# Nanobody substitutions against a Bacillales transposase helix-turn-helix protein

The target is the transposase putative helix-turn-helix domain-containing protein from Bacillales.

Target sequence: MKRAYLIEIKPTTEQISKIRQTIGVCRYIYNLYISKNKEVYESEGKFLSGYDFSKWLNNIHTKECDQWIKEVSSKAVKQAIMNGDKAFKRFFKGLSKFPRYKKRRSNM

Starting nanobody, numbered sequentially rather than by an antibody scheme: EVQLVESGGGLVQPGRSLTLSCAASGFTISRGYMGWYRQAPGKQRELVAAIWAGNTFYADSVKGRFTISRDNAKNSIYLQMNSLRPEDTALYYCAALSKRTYEFYWGQGTQVTVSS

The predicted pose of the binder on its target:
Amino acid sequence: MKRAYLIEIKPTTEQISKIRQTIGVCRYIYNLYISKNKEVYESEGKFLSGYDFSKWLNNIHTKECDQWIKEVSSKAVKQAIMNGDKAFKRFFKGLSKFPRYKKRRSNM
Amino acid sequence: EVQLVESGGGLVQPGRSLTLSCAASGFTISRGYMGWYRQAPGKQRELVAAIWAGNTFYADSVKGRFTISRDNAKNSIYLQMNSLRPEDTALYYCAALSKRTYEFYWGQGTQVTVSS
């Protein structure tokens, strides 16, 4: 177990809400990427790269639902997609198991 | 029962070629993800080449020398290995991704040894 440094930051109520929103969006998008790849693999035998998933997310999914994603930082969304892409690449390289869904942590 | 059986390994001189085969039984390979992995003594297992639907992947160390292919009629995949080098020496495994569990099925492996 590594010791974590405690960084004492006293953000405003608005800053705390934005941090929580961003964390939740990143977890959601990462999990959506996993689910989408399961779906396309089962139906088509395909896997989406982070680029392919980003195209689907922006051009198809957010036109039908989850419009709130457009209100979150595009950098945060891109990072979540990159994290999913890295997880799948490690899996296919035989370095890890299939990517697992991320769970919400109860403390914030 | 799902089984993957590799064959075609052996001892060869540098610069020569080998073709590895992997016959699947207990499931139809169809369009699913299948790949060739290798593990040299003291090293981590590494992905060499993979095929899924109409896509292929090759590790940088084998691009231009190795070719993966699929024959659905024989329920098999192949790895054509040209211009073999001593660094290609390893136990080569066939793997298939289960649509049910999202875990790999693994073969027993076939040894490839490239030596003068």

All structures and outcomes are computed rather than measured, with effects on binding inferred from how the interfaces of predicted complexes score.

## Tyr33 to Leu

Replacing Tyr33 with Leu in CDR1 gives a candidate far inferior by the score to the starting design, which serves as the initial template. Tyr33 lies against target Tyr41 and Phe92, and its backbone hydrogen-bonds to Tyr41. With Leu, the complex cannot be modelled reliably. Leucine offers the same backbone, so the likely loss is the broad ring that meets the target's aromatics.

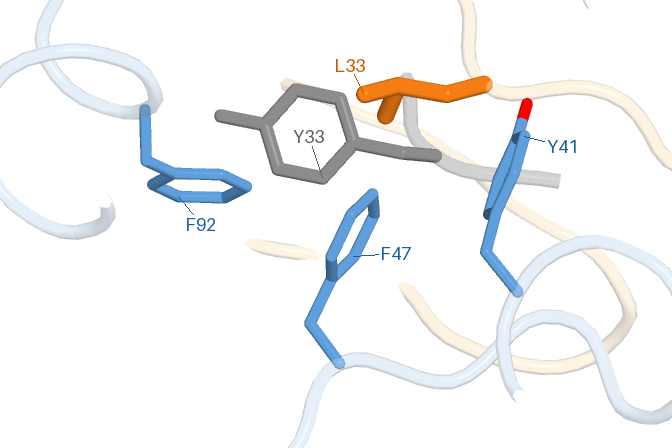
Tyr33 to Leu near target Tyr41, Phe47 and Phe92, with the old side chain gray, the new one orange and target residues blue. Here and below, any dashes link polar atoms that lie close in one sampled model; the description keeps to bonds found in a majority of the models.

## Leu97 to Phe

The CDR3 substitution Leu97 to Phe is inferior to the template by a wide margin. Leu97 nestles among target Tyr41, Phe47 and Phe91, with a backbone hydrogen bond to Tyr41. The Phe candidate has no dependable placement on the target. Although the surroundings are aromatic, a larger, rigid ring may not fit between them.

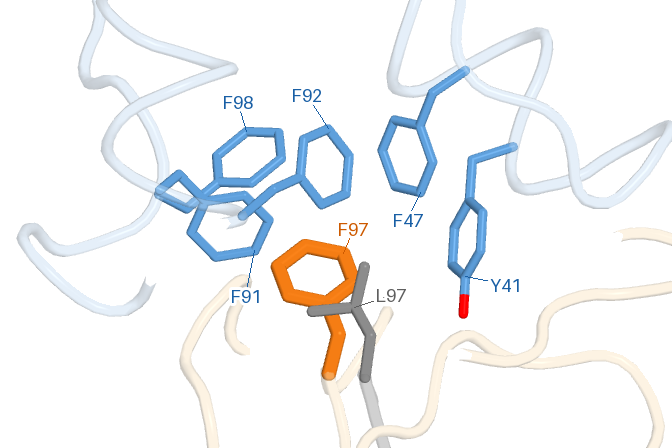
Leu97 to Phe among target Tyr41, Phe47, Phe91, Phe92 and Phe98.

## Tyr102 to Glu

By the score, Tyr102 to Glu in CDR3 is greatly inferior. The tyrosine rests on target Lys38, Glu42 and Phe98 and hydrogen-bonds to Glu42, whereas the Glu candidate yields no trustworthy complex. A carboxylate could in principle pair with Lys38, but repulsion from Glu42 and a poor match to Phe98 plausibly outweigh that.

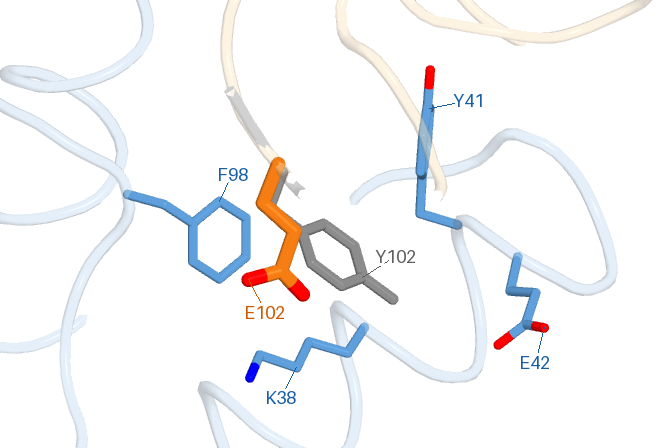
Tyr102 to Glu beside target Lys38, Tyr41, Glu42 and Phe98.

## Ala53 to Ser

Changing Ala53 to Ser in CDR2 is superior by the score, and this candidate becomes the template. Alanine only grazes target Glu44, Gly45 and Lys46, while serine hydrogen-bonds to the Glu44 backbone. A small hydroxyl probably suits this spot, where a helix ends and backbone groups tend to be exposed.

Elsewhere, binder Tyr102 gains a hydrogen bond to the backbone of target Lys38. Binder Arg31 gives up its own bond to the Glu44 backbone, and binder Trp52 loses contact with target Lys46, so the benefit appears to be the net result of a rearrangement.

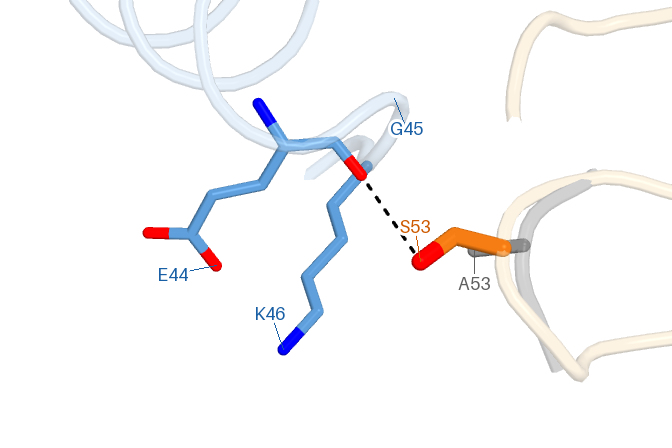
Ala53 to Ser next to target Glu44, Gly45 and Lys46.

## Ser53 to Gly

Ser53 to Gly is inferior to the new template. The serine's bond to target Glu44 gives way to a main-chain hydrogen bond with target Gly45. Binder Arg31 and Trp52 recover their earlier contacts, while binder Tyr102 comes away from target Tyr41. The recovered contacts apparently do not make up for the hydroxyl, and glycine may also loosen the loop.

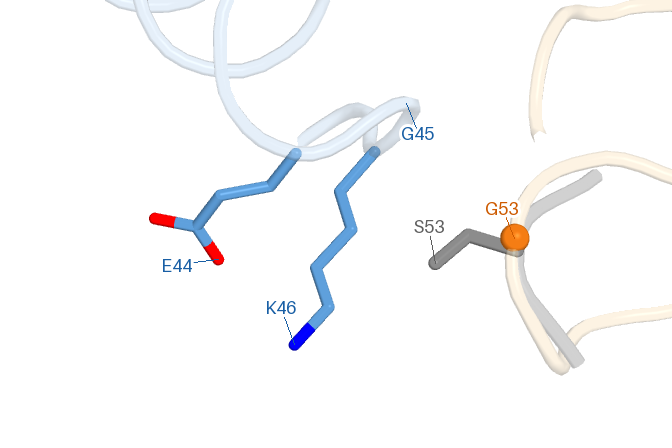
Ser53 to Gly with target Glu44, Gly45 and Lys46.

## Ser98 to Arg

The candidate carrying Ser98 to Arg in CDR3 is inferior by the score. Serine has only marginal contact with target Tyr41, and arginine finds no stable partner. Binder Tyr37, Gln44 and Trp52 gain packing against target Lys93, Leu95 and Phe47, respectively. However, target Tyr41 loses its hydrogen bond to the binder's Leu97 backbone and its packing with binder Lys99, which suggests that the long side chain shifts CDR3 off an important anchor.

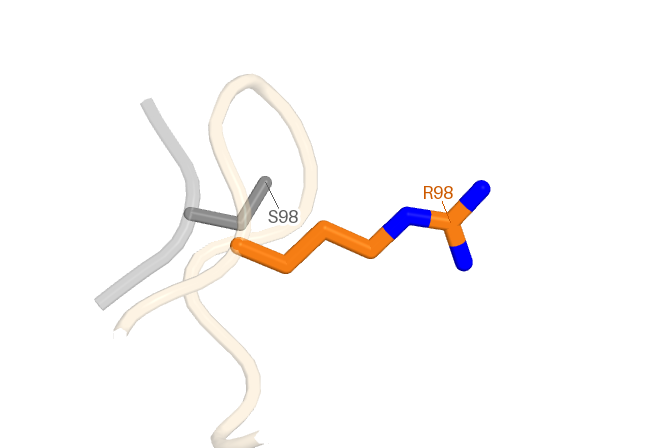
Ser98 to Arg, with no target residue near enough to be drawn.

## Leu97 to Asp

With Leu97 changed to Asp, the candidate is far inferior. Leucine's contacts with target Tyr41, Phe47 and Phe91 are replaced by no reliably predicted arrangement. The cost of burying a short, charged side chain among aromatic rings is a likely cause.

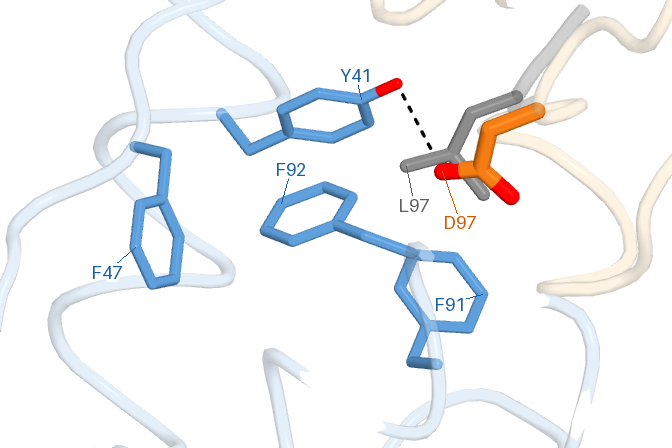
Leu97 to Asp among target Tyr41, Phe47, Phe91 and Phe92.

## Leu97 to Phe

Made on the Ser53 template, Leu97 to Phe is again greatly inferior by the score. Leucine fits against target Tyr41, Phe47 and Phe91, but phenylalanine leaves the binder's position uncertain. The serine in CDR2 evidently cannot offset the presumed crowding.

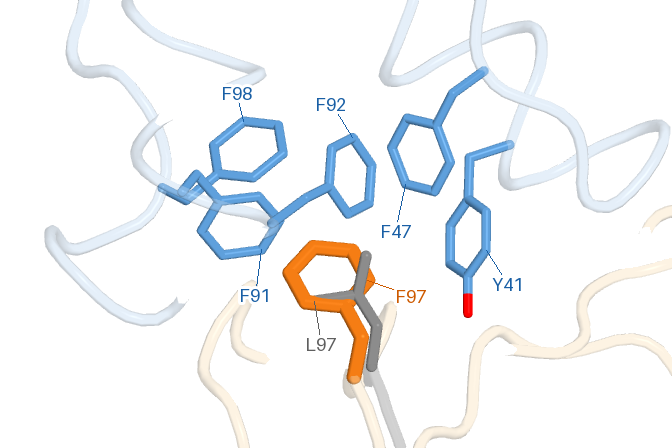
Leu97 to Phe with target Tyr41, Phe47, Phe91, Phe92 and Phe98.

## Lys99 to Arg

Lys99 to Arg in CDR3 scores about level with the template, which keeps its lysine. Both side chains lean on target Tyr41. Arginine adds hydrogen bonds to the backbone of target Tyr41, Glu42 and Ser43, while binder Tyr102 loses its packing against Glu42. The extra bonds bring no clear predicted gain, perhaps because exposed polar groups are already well satisfied by water.

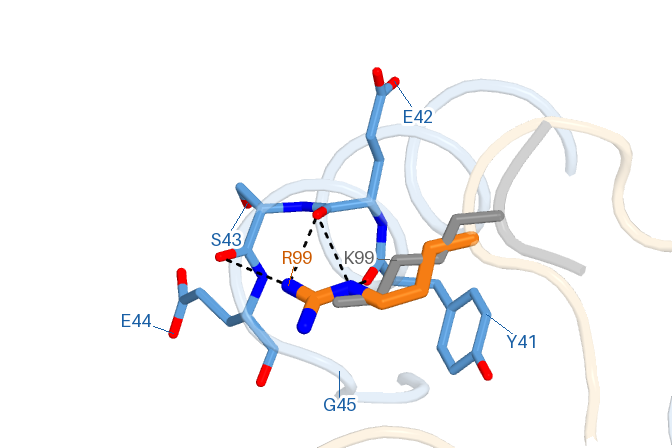
Lys99 to Arg alongside target Tyr41, Glu42, Ser43, Glu44 and Gly45.

## Phe104 to Trp

Substituting Phe104 to Trp in CDR3 makes the candidate far inferior by the score. Phenylalanine contacts target Phe91, and tryptophan reaches both Phe91 and Phe92. The contacts do not explain the drop, though the bulkier indole may be hard to accommodate.

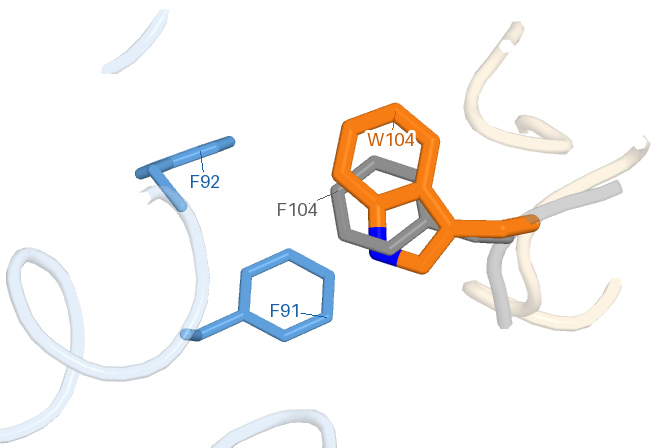
Phe104 to Trp beside target Phe91 and Phe92.

## Ser53 to Asn

The Ser53 to Asn candidate is inferior to the template. Asparagine lies against target Gly45 and Lys46 but lacks serine's bond to the Glu44 backbone. Binder Tyr102 also loses its bond to the target Lys38 backbone and its contact with target Tyr41. Alanine, glycine and asparagine all miss the Glu44 bond and all rank below serine, which points to a well-placed hydroxyl as the useful feature.

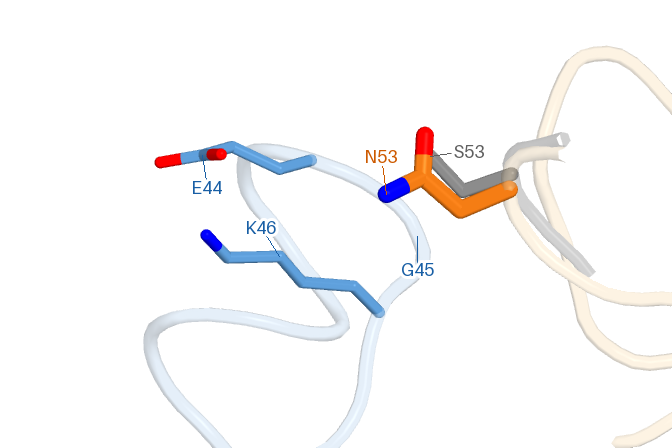
Ser53 to Asn near target Glu44, Gly45 and Lys46.

## Tyr102 to Thr

Tyr102 to Thr is roughly equivalent by the score and is not carried forward. Threonine still touches target Lys38 and Phe98, but gives up tyrosine's hydrogen bonds and its packing with target Tyr41 and Glu42. Binder Leu97 and Lys99 pick up contacts with target Phe92 and Glu42, respectively, which may compensate. The ring thus seems dispensable, and the earlier glutamate result more likely reflects charge than size.

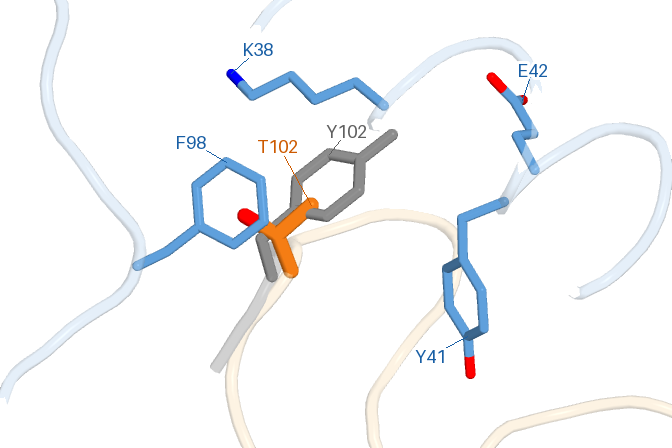
Tyr102 to Thr with target Lys38, Tyr41, Glu42 and Phe98.

## Leu97 to Tyr

Leu97 to Tyr proves inferior by a large margin. No credible complex is predicted once tyrosine takes leucine's place among target Tyr41, Phe47 and Phe91. Together with the Phe and Asp results, this suggests a site that needs a nonpolar side chain and has little room to spare.

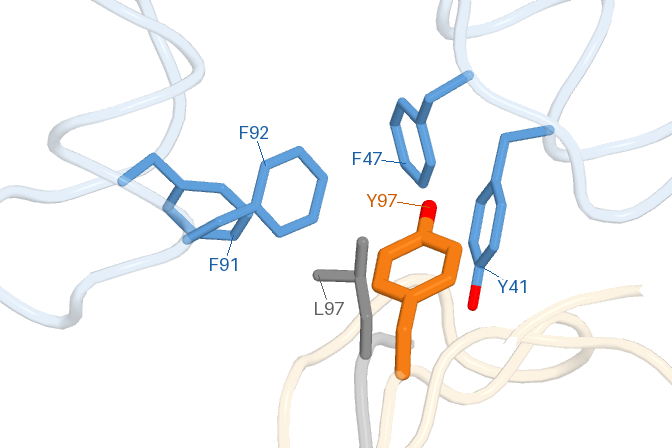
Leu97 to Tyr, overlaid on the earlier design's pose, with target Tyr41, Phe47, Phe91 and Phe92.

## Tyr33 to Leu

On the Ser53 template, Tyr33 to Leu is once more far inferior by the score. Without the ring that meets target Tyr41 and Phe92, the binder again cannot be placed with confidence. The same result in both backgrounds supports a role for aromatic packing here.

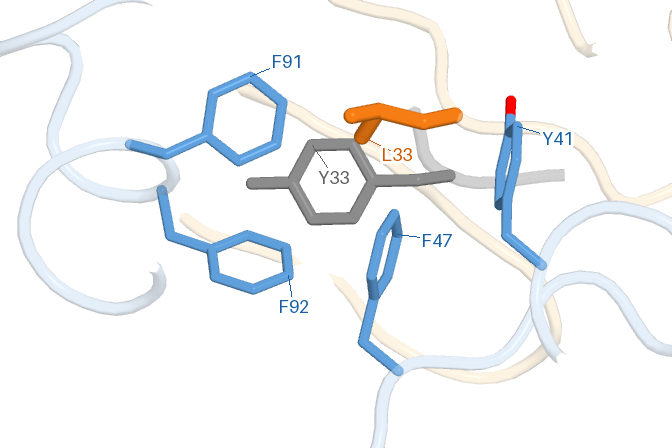
Tyr33 to Leu near target Tyr41, Phe47, Phe91 and Phe92.

## Gly32 to Arg

Gly32 to Arg in CDR1 is superior by the score and joins Ser53 in the template. Glycine and arginine alike only brush target Tyr41, and the contact gained lies elsewhere, between binder Lys99 and target Glu42. Direct contacts therefore do not account for the improvement. Replacing glycine may steady the backbone next to binder Tyr33, or the positive charge may complement target Glu42 and Glu44 at a distance.

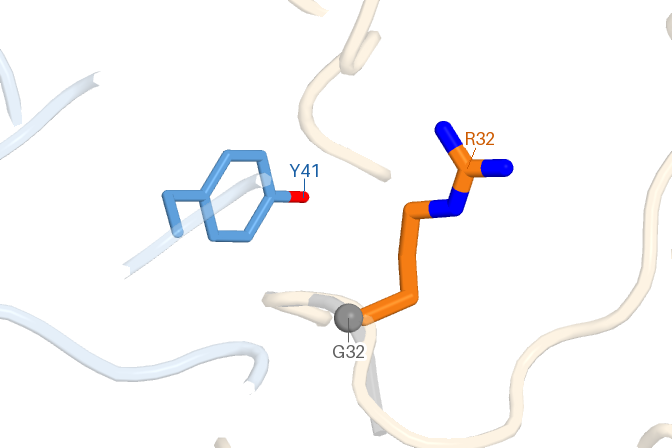
Gly32 to Arg with target Tyr41.

## Tyr102 to Phe

Changing Tyr102 to Phe leaves the score essentially unchanged, and the template retains tyrosine. Phenylalanine preserves the packing with target Lys38, Tyr41, Glu42 and Phe98. The hydrogen bond to Glu42 disappears, as does binder Lys99's contact with that residue. As with threonine, the tyrosine's bond to Glu42 appears to be expendable.

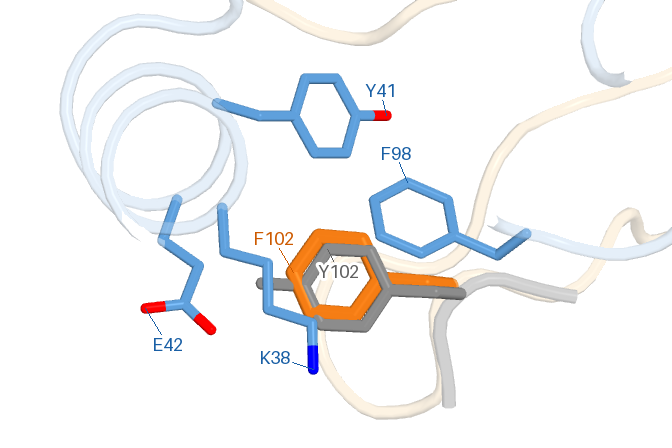
Tyr102 to Phe beside target Lys38, Tyr41, Glu42 and Phe98.

## The resulting design and the target's preferences

The best design combines Gly32 to Arg with Ala53 to Ser. It is far superior to the start by the score, and its interface is predicted with moderate confidence.

Final sequence: EVQLVESGGGLVQPGRSLTLSCAASGFTISRRYMGWYRQAPGKQRELVAAIWSGNTFYADSVKGRFTISRDNAKNSIYLQMNSLRPEDTALYYCAALSKRTYEFYWGQGTQVTVSS

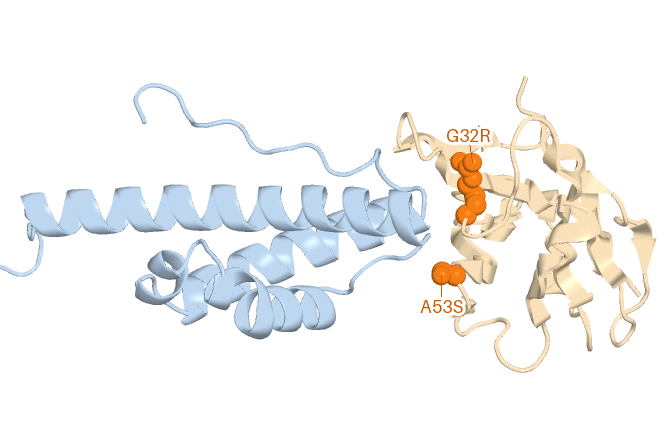
The whole final complex, with the target pale blue, the binder pale orange and the substituted side chains Arg32 and Ser53 as orange spheres.

The predictions favor a binder that closely fits the target's aromatic patch of Tyr41, Phe47, Phe91 and Phe92. Binder positions 33, 97 and 104 appear to carry this interface, with an aromatic tyrosine at 33, a compact nonpolar leucine at 97 and a phenyl ring at 104. Backbone hydrogen bonds from positions 33 and 97 hold target Tyr41, and framework Tyr37 of the binder bonds to the backbone of target Phe92.

Around this core, the favored binder has serine at 53 to reach the target's Glu44 backbone, and arginine rather than glycine at 32. Position 99 accepts lysine or arginine, and position 102 accepts uncharged tyrosine, phenylalanine or threonine. The predictions argue against a ring or an acid at 97, leucine at 33, tryptophan at 104, glutamate at 102 and arginine at 98. Added bulk or extra contacts alone do not improve predicted binding to this target.